# Questions and Answers on a Binder for a Cupin Domain-Containing Protein

The target is a cupin domain-containing protein from Burkholderiales, and the binder is a 66-residue minibinder.

Target sequence: MQFRRVVTGHDANSKAVFASDEVIAPRVVPGINFEFVRLWGADKPADFPDSGGEPTYRTYFPPADGFRFGIFTIPAARTMALTSEERRNSLHEMERLLPGLAAHMEPSTPGMHTSDSIDFGYVISGSIWLELDDGSAKELRAGDTYVQNGTRHAWRNRSSEPCRVLVALVGANRQPSGVSVAQSLGVRE
Starting binder sequence: SDDEEDEKLYKKFVELAFIYMTNPDLSDEEAEKILAFFKKYIARVKRKGKSLQKVYDALQGPLNPL

Computed backbone of the complex, before any changes:
């Protein structure tokens, strides 16, 4: 898997230029074999003019004023548990490469998590199930899109093929627990 | 009942899979106990002719990056 990334920016005279044009090699979390490319991101609103230089961001999920943009390949379902050594290495590399992701996962439902983001996606290839509360789920295939409004969810690859997804995460605000949708909207009861 | 026992074992499997895949402080002895449980549970699911899909979901889901 390889992806060309073309980046624009501004020169010293604020003219639009091509800042870079690179083939981005994927990274892999070993053991679980999640393959991904982090394409762009920010922790705060951009200021223009901008040189188009490589941004500095770390965490997998963005803060409220930030975003993340990337491509993720979810492998076909594994049929065997990792060895103890493989799991330690996988967990260590996951935190190094995608800081904070593991901390969002719920202990009682596999892969179920919630983030304070609106998530946009496009399935490039393969298929994957998006599962919400109470077993409600939908299958997405190549060419399908989705939007998640900060909803609790899990992703299930139930096929024998990898699923590749283009994803943008845009940081958002979450109201404290106990605030109703009507109260949050401020317009109805 | 047999159905109640199956639900208990599945819940235990899910909890152990989460610990196994997310706890950096798990000792080798604890990890081997968990792996032994996985083998026993998977064998039970196979003996009963049930789908392994929930097993696969639990073994991979805790670290799914999406």
């Amino acid at each position: 898997m390889q992806f060309r990334r073309v980046v624009t920016g501004h020169d010293a005279n604020s003219k639009a230029v091509f800042a870079s044009d690179e083939v981005i090699a994927p990274r892999v979390v070993p053991g679980i074999n999640f393959e991904f490319v982090r394409l762009w991101g920010a922790d705060k609103p951009a200021d223009f003019p901008d040189s188009g230089g490589e941004p500095t961001y770390r965490t997998y999920f963005p803060p409220a004023d930030g975003f993340r943009f990337g491509i993720f390949t979810i492998p076909a379902a594994r049929t065997m548990a990792l060895t103890s050594e493989e799991r330690r290495n996988s967990l260590h590399e996951m935190e190094r490469l995608l800081p904070g992701l593991a901390a969002h996962m719920e202990p009682s439902t596999p892969g179920m998590h919630t983030s304070d983001s609106i998530d946009f996606g496009y399935v490039i290839s393969g298929s994957i199930w998006l599962e919400l509360d109470d077993g409600s789920a939908k299958e997405l295939r190549a060419g399908d899109t989705y939007v998640q409004n900060g909803t609790r969810h899990a992703w299930r690859n139930r096929s024998s093929e990898p699923c590749r997804v283009l994803v943008a995460l845009v940081g958002a605000n979450r109201q404290p627990s106990g605030v109703s949708v009507a109260q949050s909207l401020g317009v109805r009861e | 009942s047999d159905d109640e026992e199956d639900e208990k074992l599945y819940k235990k499997f899910v909890e152990l899979a989460f610990i196994y895949m997310t706890n950096p402080d798990l000792s080798d002895e604890e990890a081997e106990k968990i792996l032994a449980f996985f083998k026993k549970y998977i064998a039970r699911v196979k003996r009963k002719g049930k789908s392994l899909q929930k097993v696969y979901d639990a073994l991979q889901g805790p670290l799914n990056p999406l």

Everything said here about structure and binding is a structural model's computed prediction: likely, but not tested by experiment.

## L26F and L66Y

Problem: The baseline is the starting design. Two binder loop residues change together: Leu26 becomes Phe, and Leu66, the last residue, becomes Tyr. Is binding better after L26F and L66Y, or not?

Solution: Not better; it is predicted to be worse, and the baseline stays. Residue 26 rests on the target's Arg87 before and after. Leu66 sits among the target's Phe72, Ile74, Trp155 and Val165, and its backbone hydrogen-bonds to His113, His153 and Trp155. Tyr66 loses Phe72, Val165 and the His153 bond, and gains Val167. The larger, more polar ring probably suits this greasy site less well, though the pair was tested together.

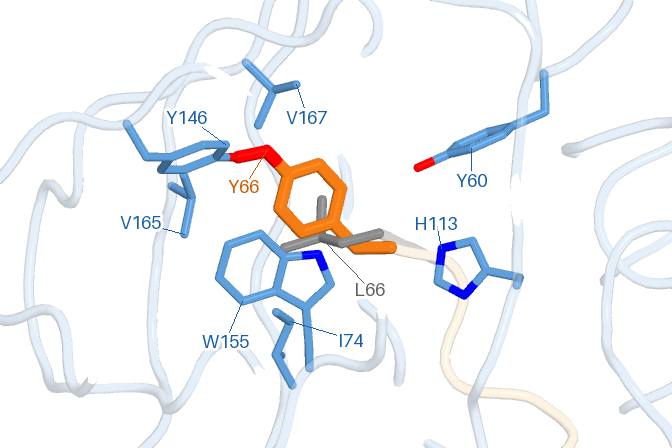
L66Y in close-up, with the old side chain gray, the new one orange and target residues including Ile74, His113, Trp155 and Val167 blue. Only one of the repeated predictions is pictured each time, with dashes for its possible hydrogen bonds; the text counts only contacts that most of the models share.

## L59E and P65S

Problem: Leu59, in the binder's third helix, becomes Glu, and Pro65, in the closing loop, becomes Ser. What would you expect if L59E and P65S were applied to the binder and then tested against the target?

Solution: Expect much weaker binding, according to the prediction; the baseline stays. Leu59 lies against the target's Met80 and Ala81, and Pro65 against Phe34 and Leu101. The model can't place the variant reliably, so there are no new contacts to read. Both swaps put polar groups where the target is nonpolar, and Glu59 adds a charge, which likely hurts. The swaps can't be judged separately.

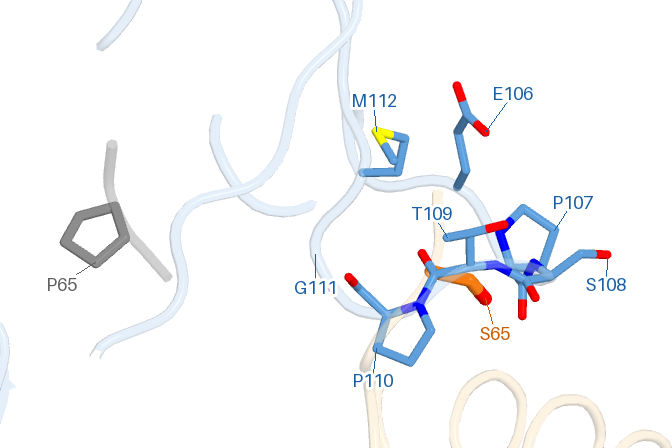
P65S in close-up, the variant laid onto the earlier design's pose, near target residues Glu106 to Met112.

## Y20A and A58I

Problem: Tyr20, in the first helix, is cut back to Ala, while Ala58, in the third helix, grows to Ile. If we swap in the Y20A and A58I variant, does the binder hold onto the target any differently?

Solution: Yes, it is predicted to lose hold by a large margin, and the baseline stays. Tyr20 touches the target's Leu82 and Arg87, and its side chain hydrogen-bonds to the backbone of Leu82, Thr83 and Ser84. Ala58 rests on Pro110. The variant has no trustworthy placement. Ala can't supply the lost ring or hydroxyl, a likely part of the cost, but the bulkier Ile58 may also contribute.

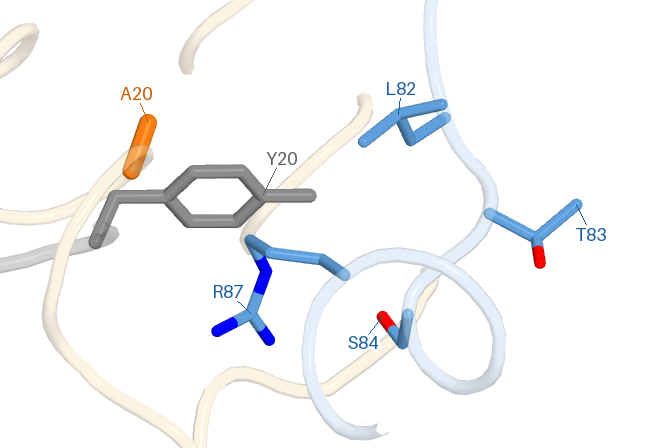
Y20A in close-up, with target residues Leu82, Thr83, Ser84 and Arg87.

## A31S and Q60W

Problem: Ala31, in the second helix, becomes Ser, and Gln60, in the third, becomes Trp. Where does the A31S and Q60W variant stand relative to the baseline in terms of binding the target?

Solution: Level with it, by prediction, so the baseline stays. Ala31 only grazes the target's Ser84 and Arg87; Ser31 hydrogen-bonds to Ser84. Gln60 sits on Ala77, whereas Trp60 reaches Ile32, Arg78 and Leu82 and hydrogen-bonds to the backbone of Arg78. Elsewhere, binder Met21 loses Leu82 and Leu59 loses Met80. Those losses may offset the gains.

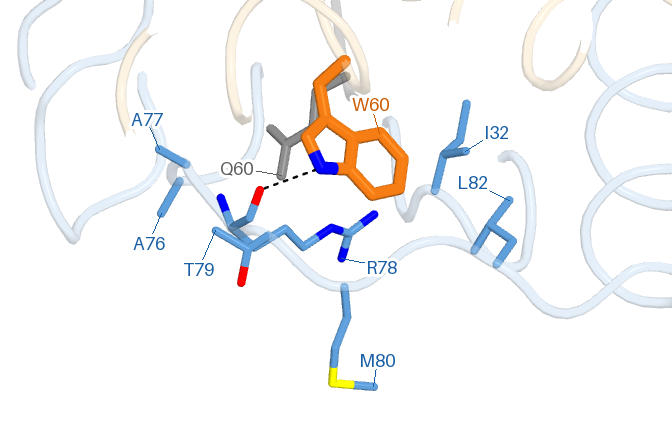
Q60W in close-up, with target residues including Ile32, Ala77, Arg78 and Leu82.

## P62K and L63E

Problem: Two neighbors in the closing loop become charged: Pro62 to Lys and Leu63 to Glu. Is binding better after P62K and L63E, or not?

Solution: Not better. It is predicted to be far worse, and the baseline stays. Pro62 has only slight contact with the target's Met105 and Gly111, but Leu63 nestles against Ile32 and Met94. The model finds no dependable placement for the variant. A charged Glu beside two nonpolar side chains is a likely problem, though Lys62 came along and its share is unknown.

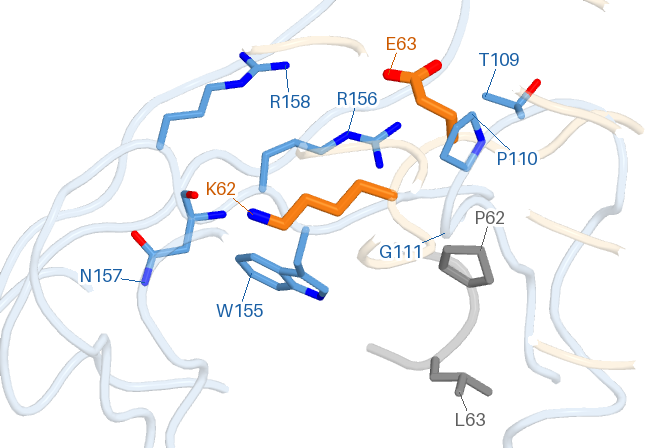
P62K and L63E in close-up, the variant laid onto the earlier design's pose, near target residues including Gly111, Trp155 and Arg158.

## T22V

Problem: Thr22, near the end of the first helix, becomes Val, trading a hydroxyl for a methyl at nearly the same size. What would you expect if T22V were applied to the binder and then tested against the target?

Solution: Expect roughly unchanged binding, the model says; the baseline stays. Thr22 makes only light contact with the target's Leu91, and Val22 does little more, brushing Leu91 and Ala102. With so little contact either way, the swap probably has little to act on.

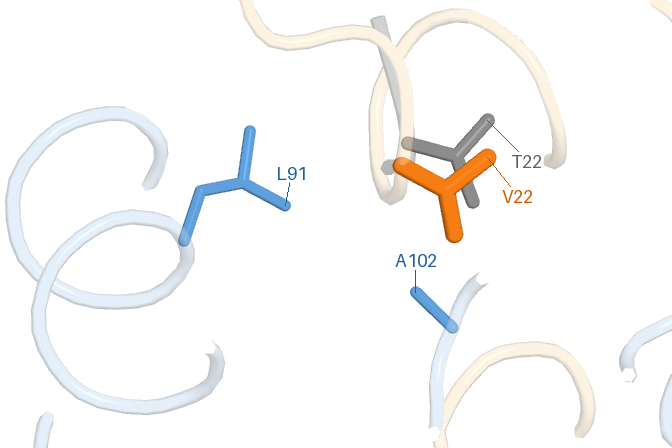
T22V in close-up, with target residues Leu91 and Ala102.

## P62S and L66Y

Problem: L66Y returns with a different partner: Pro62 becomes Ser. If we swap in the P62S and L66Y variant, does the binder hold onto the target any differently?

Solution: Yes, it is predicted to lose hold, and the baseline stays. Residue 62 is at the edge of the contact both before and after. Tyr66 keeps the target's Phe72, Ile74, Trp155 and Val165 and adds Phe34 and Val167, yet its backbone keeps only the hydrogen bond to His113, losing those to His153 and Trp155. Tyr66 has now come with a worse result beside two different partners, so it is the likelier culprit, perhaps because its larger ring disturbs the backbone's fit.

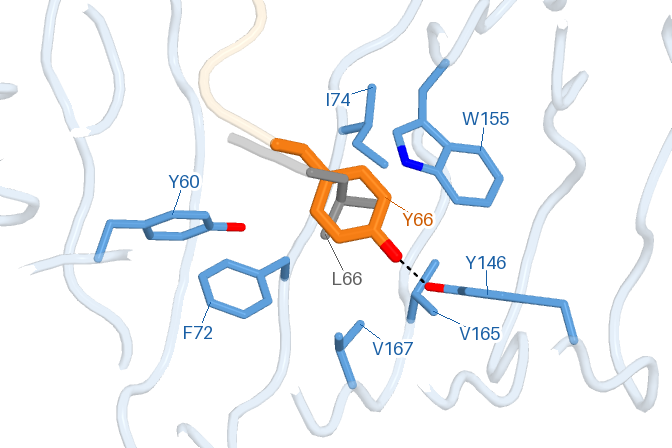
L66Y in close-up, in the variant that also carries P62S, with target residues including Phe72, Ile74, Trp155 and Val167.

## D57I and N64Q

Problem: Asp57, in the third helix, becomes Ile, and Asn64, in the closing loop, becomes the longer Gln. Where does the D57I and N64Q variant stand relative to the baseline?

Solution: Level with it, as predicted, and the baseline stays. Asp57 touches the target's Arg156 and forms a salt bridge with Arg158; Ile57 gives up that bridge and rests on Pro110 and Arg156. Gln64 keeps the side-chain hydrogen bond to the backbone of Trp155, but trades Ile74 for Gly111 and Trp155. New nonpolar contacts, including Leu63 with Phe34, may make up for the lost charge pairing.

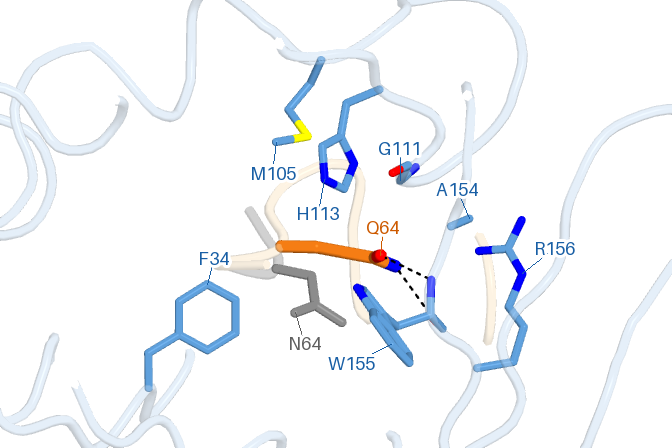
N64Q in close-up, with target residues including Phe34, Gly111, Trp155 and Arg156.

## N64V

Problem: Asn64 is now changed alone, to the nonpolar Val. Is binding better after N64V, or not?

Solution: Not better; predicted unchanged, so the baseline stays. Asn64 touches the target's Ile74 and hydrogen-bonds through its side chain to the backbone of Trp155. Val64 can't make that bond, but it touches both Ile74 and Trp155. Added nonpolar contact probably compensates for the missing bond.

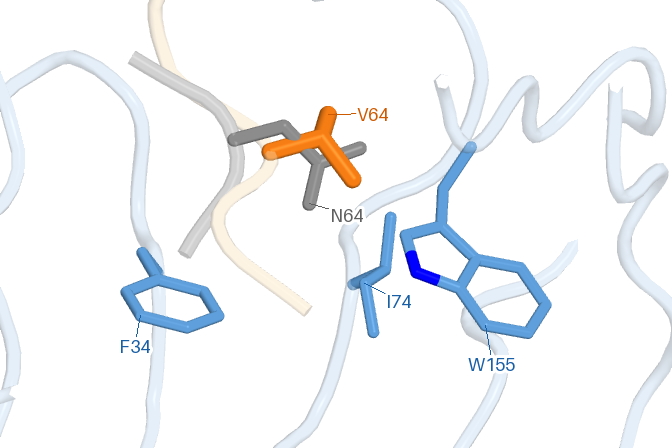
N64V in close-up, with target residues Phe34, Ile74 and Trp155.

## F18Y

Problem: Phe18, in the first helix, gains a hydroxyl and becomes Tyr. What would you expect if F18Y were applied to the binder and then tested against the target?

Solution: Expect roughly the same binding, by prediction; the baseline stays. Both rings lie against the target's Met105, Glu106 and Pro107, and Tyr18 adds a side-chain hydrogen bond to the backbone of Met105. The aromatic contact is retained, and the extra bond brings no predicted gain. The contacts don't show why.

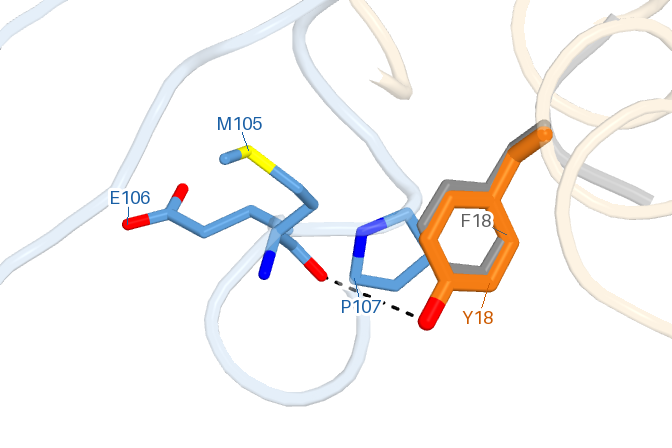
F18Y in close-up, with target residues Met105, Glu106 and Pro107.

## V14I

Problem: Val14, early in the first helix, becomes Ile, one carbon larger. If we swap in the V14I variant, does the binder hold onto the target any differently?

Solution: Not really; the prediction is the same as before, and the baseline stays. Val14 and Ile14 both rest on the target's Ser108 and Pro110. The two side chains are alike in character, so a similar result is unsurprising.

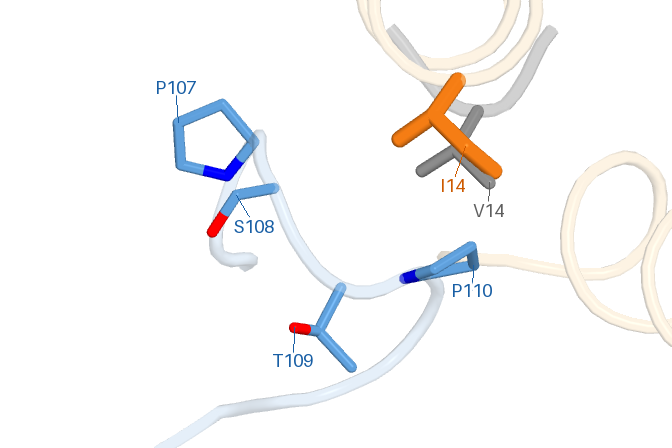
V14I in close-up, with target residues Pro107, Ser108, Thr109 and Pro110.

## N23Q and A31V

Problem: Asn23, in the loop after the first helix, becomes Gln, and Ala31, in the second helix, becomes Val. Where does the N23Q and A31V variant stand relative to the baseline?

Solution: Ahead of it, the model predicts, so both swaps are carried forward in a new baseline. Residue 23 keeps its backbone hydrogen bond to the target's Arg87, and residue 31 still just grazes Ser84 and Arg87. Nearby, Pro24 gains His92 and a backbone hydrogen bond to Arg87, and Asp28 gains a hydrogen bond to Ser84, while Tyr20 loses some contacts. These shifts may explain the gain, but the round can't divide credit between the swaps.

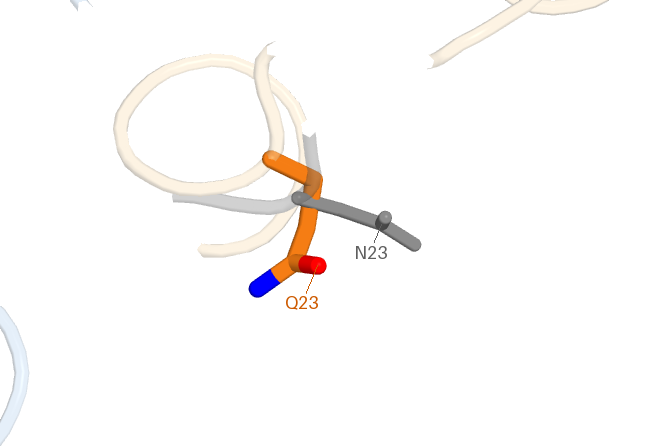
N23Q in close-up, where no target residue is close enough to be drawn.

## L66F

Problem: On the new baseline, Leu66 becomes Phe, a ring without Tyr's hydroxyl. Is binding better after L66F, or not?

Solution: Not better. It is predicted to be far worse, and the baseline stays. Phe66 touches the same target residues as Leu66: Phe72, Ile74, Trp155, Val165 and Val167. However, its backbone keeps only the hydrogen bond to Trp155, losing those to His113 and His153. Since Phe is nonpolar, polarity can't be the whole objection to rings here; size or shape probably matters.

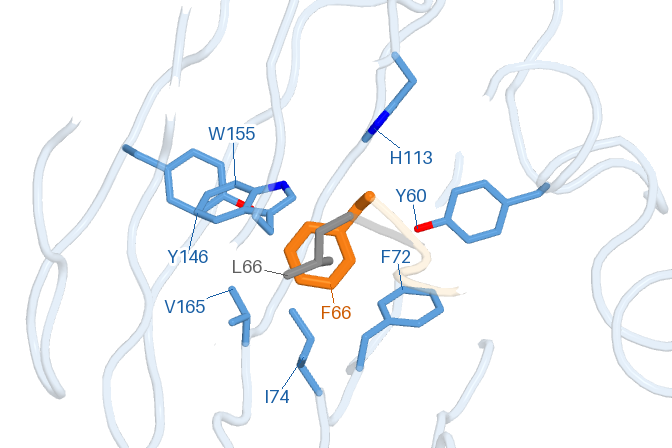
L66F in close-up, with target residues including Phe72, Ile74, His113, Trp155 and Val165.

## A58E and L59M

Problem: Two neighbors in the third helix change: Ala58 to Glu and Leu59 to Met. What would you expect if A58E and L59M were applied to the binder and then tested against the target?

Solution: Expect much weaker binding, by prediction; the baseline stays. Ala58 rests on the target's Pro110, and Leu59 now lightly touches Thr79 and Met80. The model gives no reliable placement for the pair. Met is still nonpolar, so the larger, charged Glu58 is the likelier problem, though neither swap was tried alone.

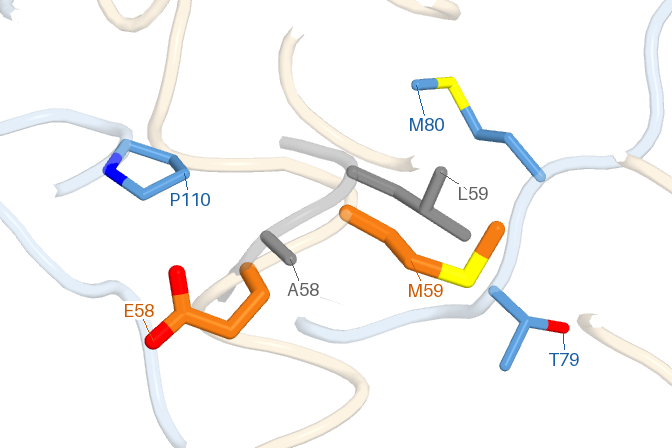
A58E and L59M in close-up, with target residues Thr79, Met80 and Pro110.

## Q60N

Problem: Gln60, in the third helix, becomes Asn, which keeps the amide on a shorter side chain. If we swap in the Q60N variant, does the binder hold onto the target any differently?

Solution: Yes, it is predicted to hold on better, and Q60N joins the baseline. Gln60 touches the target's Ala77 and hydrogen-bonds to the backbone of Ala76 and Arg78. Asn60 keeps only the bond to Arg78. Fewer contacts don't explain a gain, so the reason stays open.

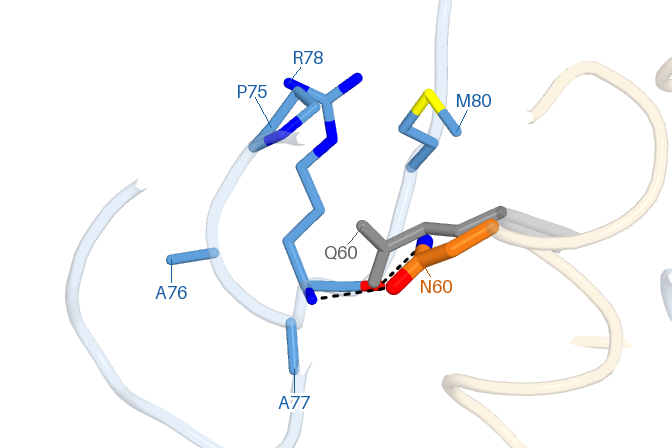
Q60N in close-up, with target residues including Ala76, Ala77, Arg78 and Met80.

## The design that results

The overall best carries N23Q, A31V and Q60N, and is predicted to bind far better than the starting design.

Final binder sequence: SDDEEDEKLYKKFVELAFIYMTQPDLSDEEVEKILAFFKKYIARVKRKGKSLQKVYDALNGPLNPL

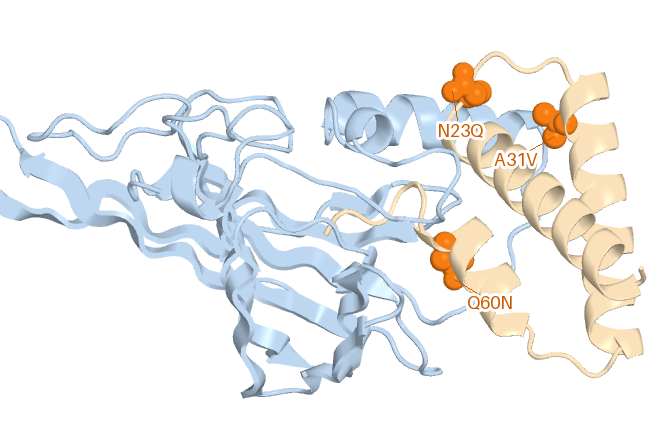
The whole final complex, with the target pale blue, the binder pale orange and the side chains that differ from the start shown as orange spheres.

## What does this target want from a binder?

The predictions favor Leu at position 66, among the target's Phe72, Ile74, Trp155, Val165 and Val167; both aromatic replacements fare worse. Nonpolar residues also look right at 63, near Phe34 and Met94, and at 59 and 65, though polar swaps there were only tried in pairs. Position 58, against Pro110, seems best kept small and uncharged, with the same doubt.

Tyr20 is worth keeping for its contact with Arg87 and its side-chain bond to the backbone of Leu82, although its removal was never tested alone. An aromatic ring serves at 18, and Val or Ile at 14. Position 64 tolerates polar or nonpolar side chains, and position 22 accepts Thr or Val. Asp57 pairs with Arg156 and Arg158, but that charge may be replaceable. At 60, a short amide is favored over Gln, while Trp, tried alongside A31S, brings no gain. Gln23 and Val31 are favored as a pair.

Above all, avoid placing charge against the nonpolar patches, or rings at position 66.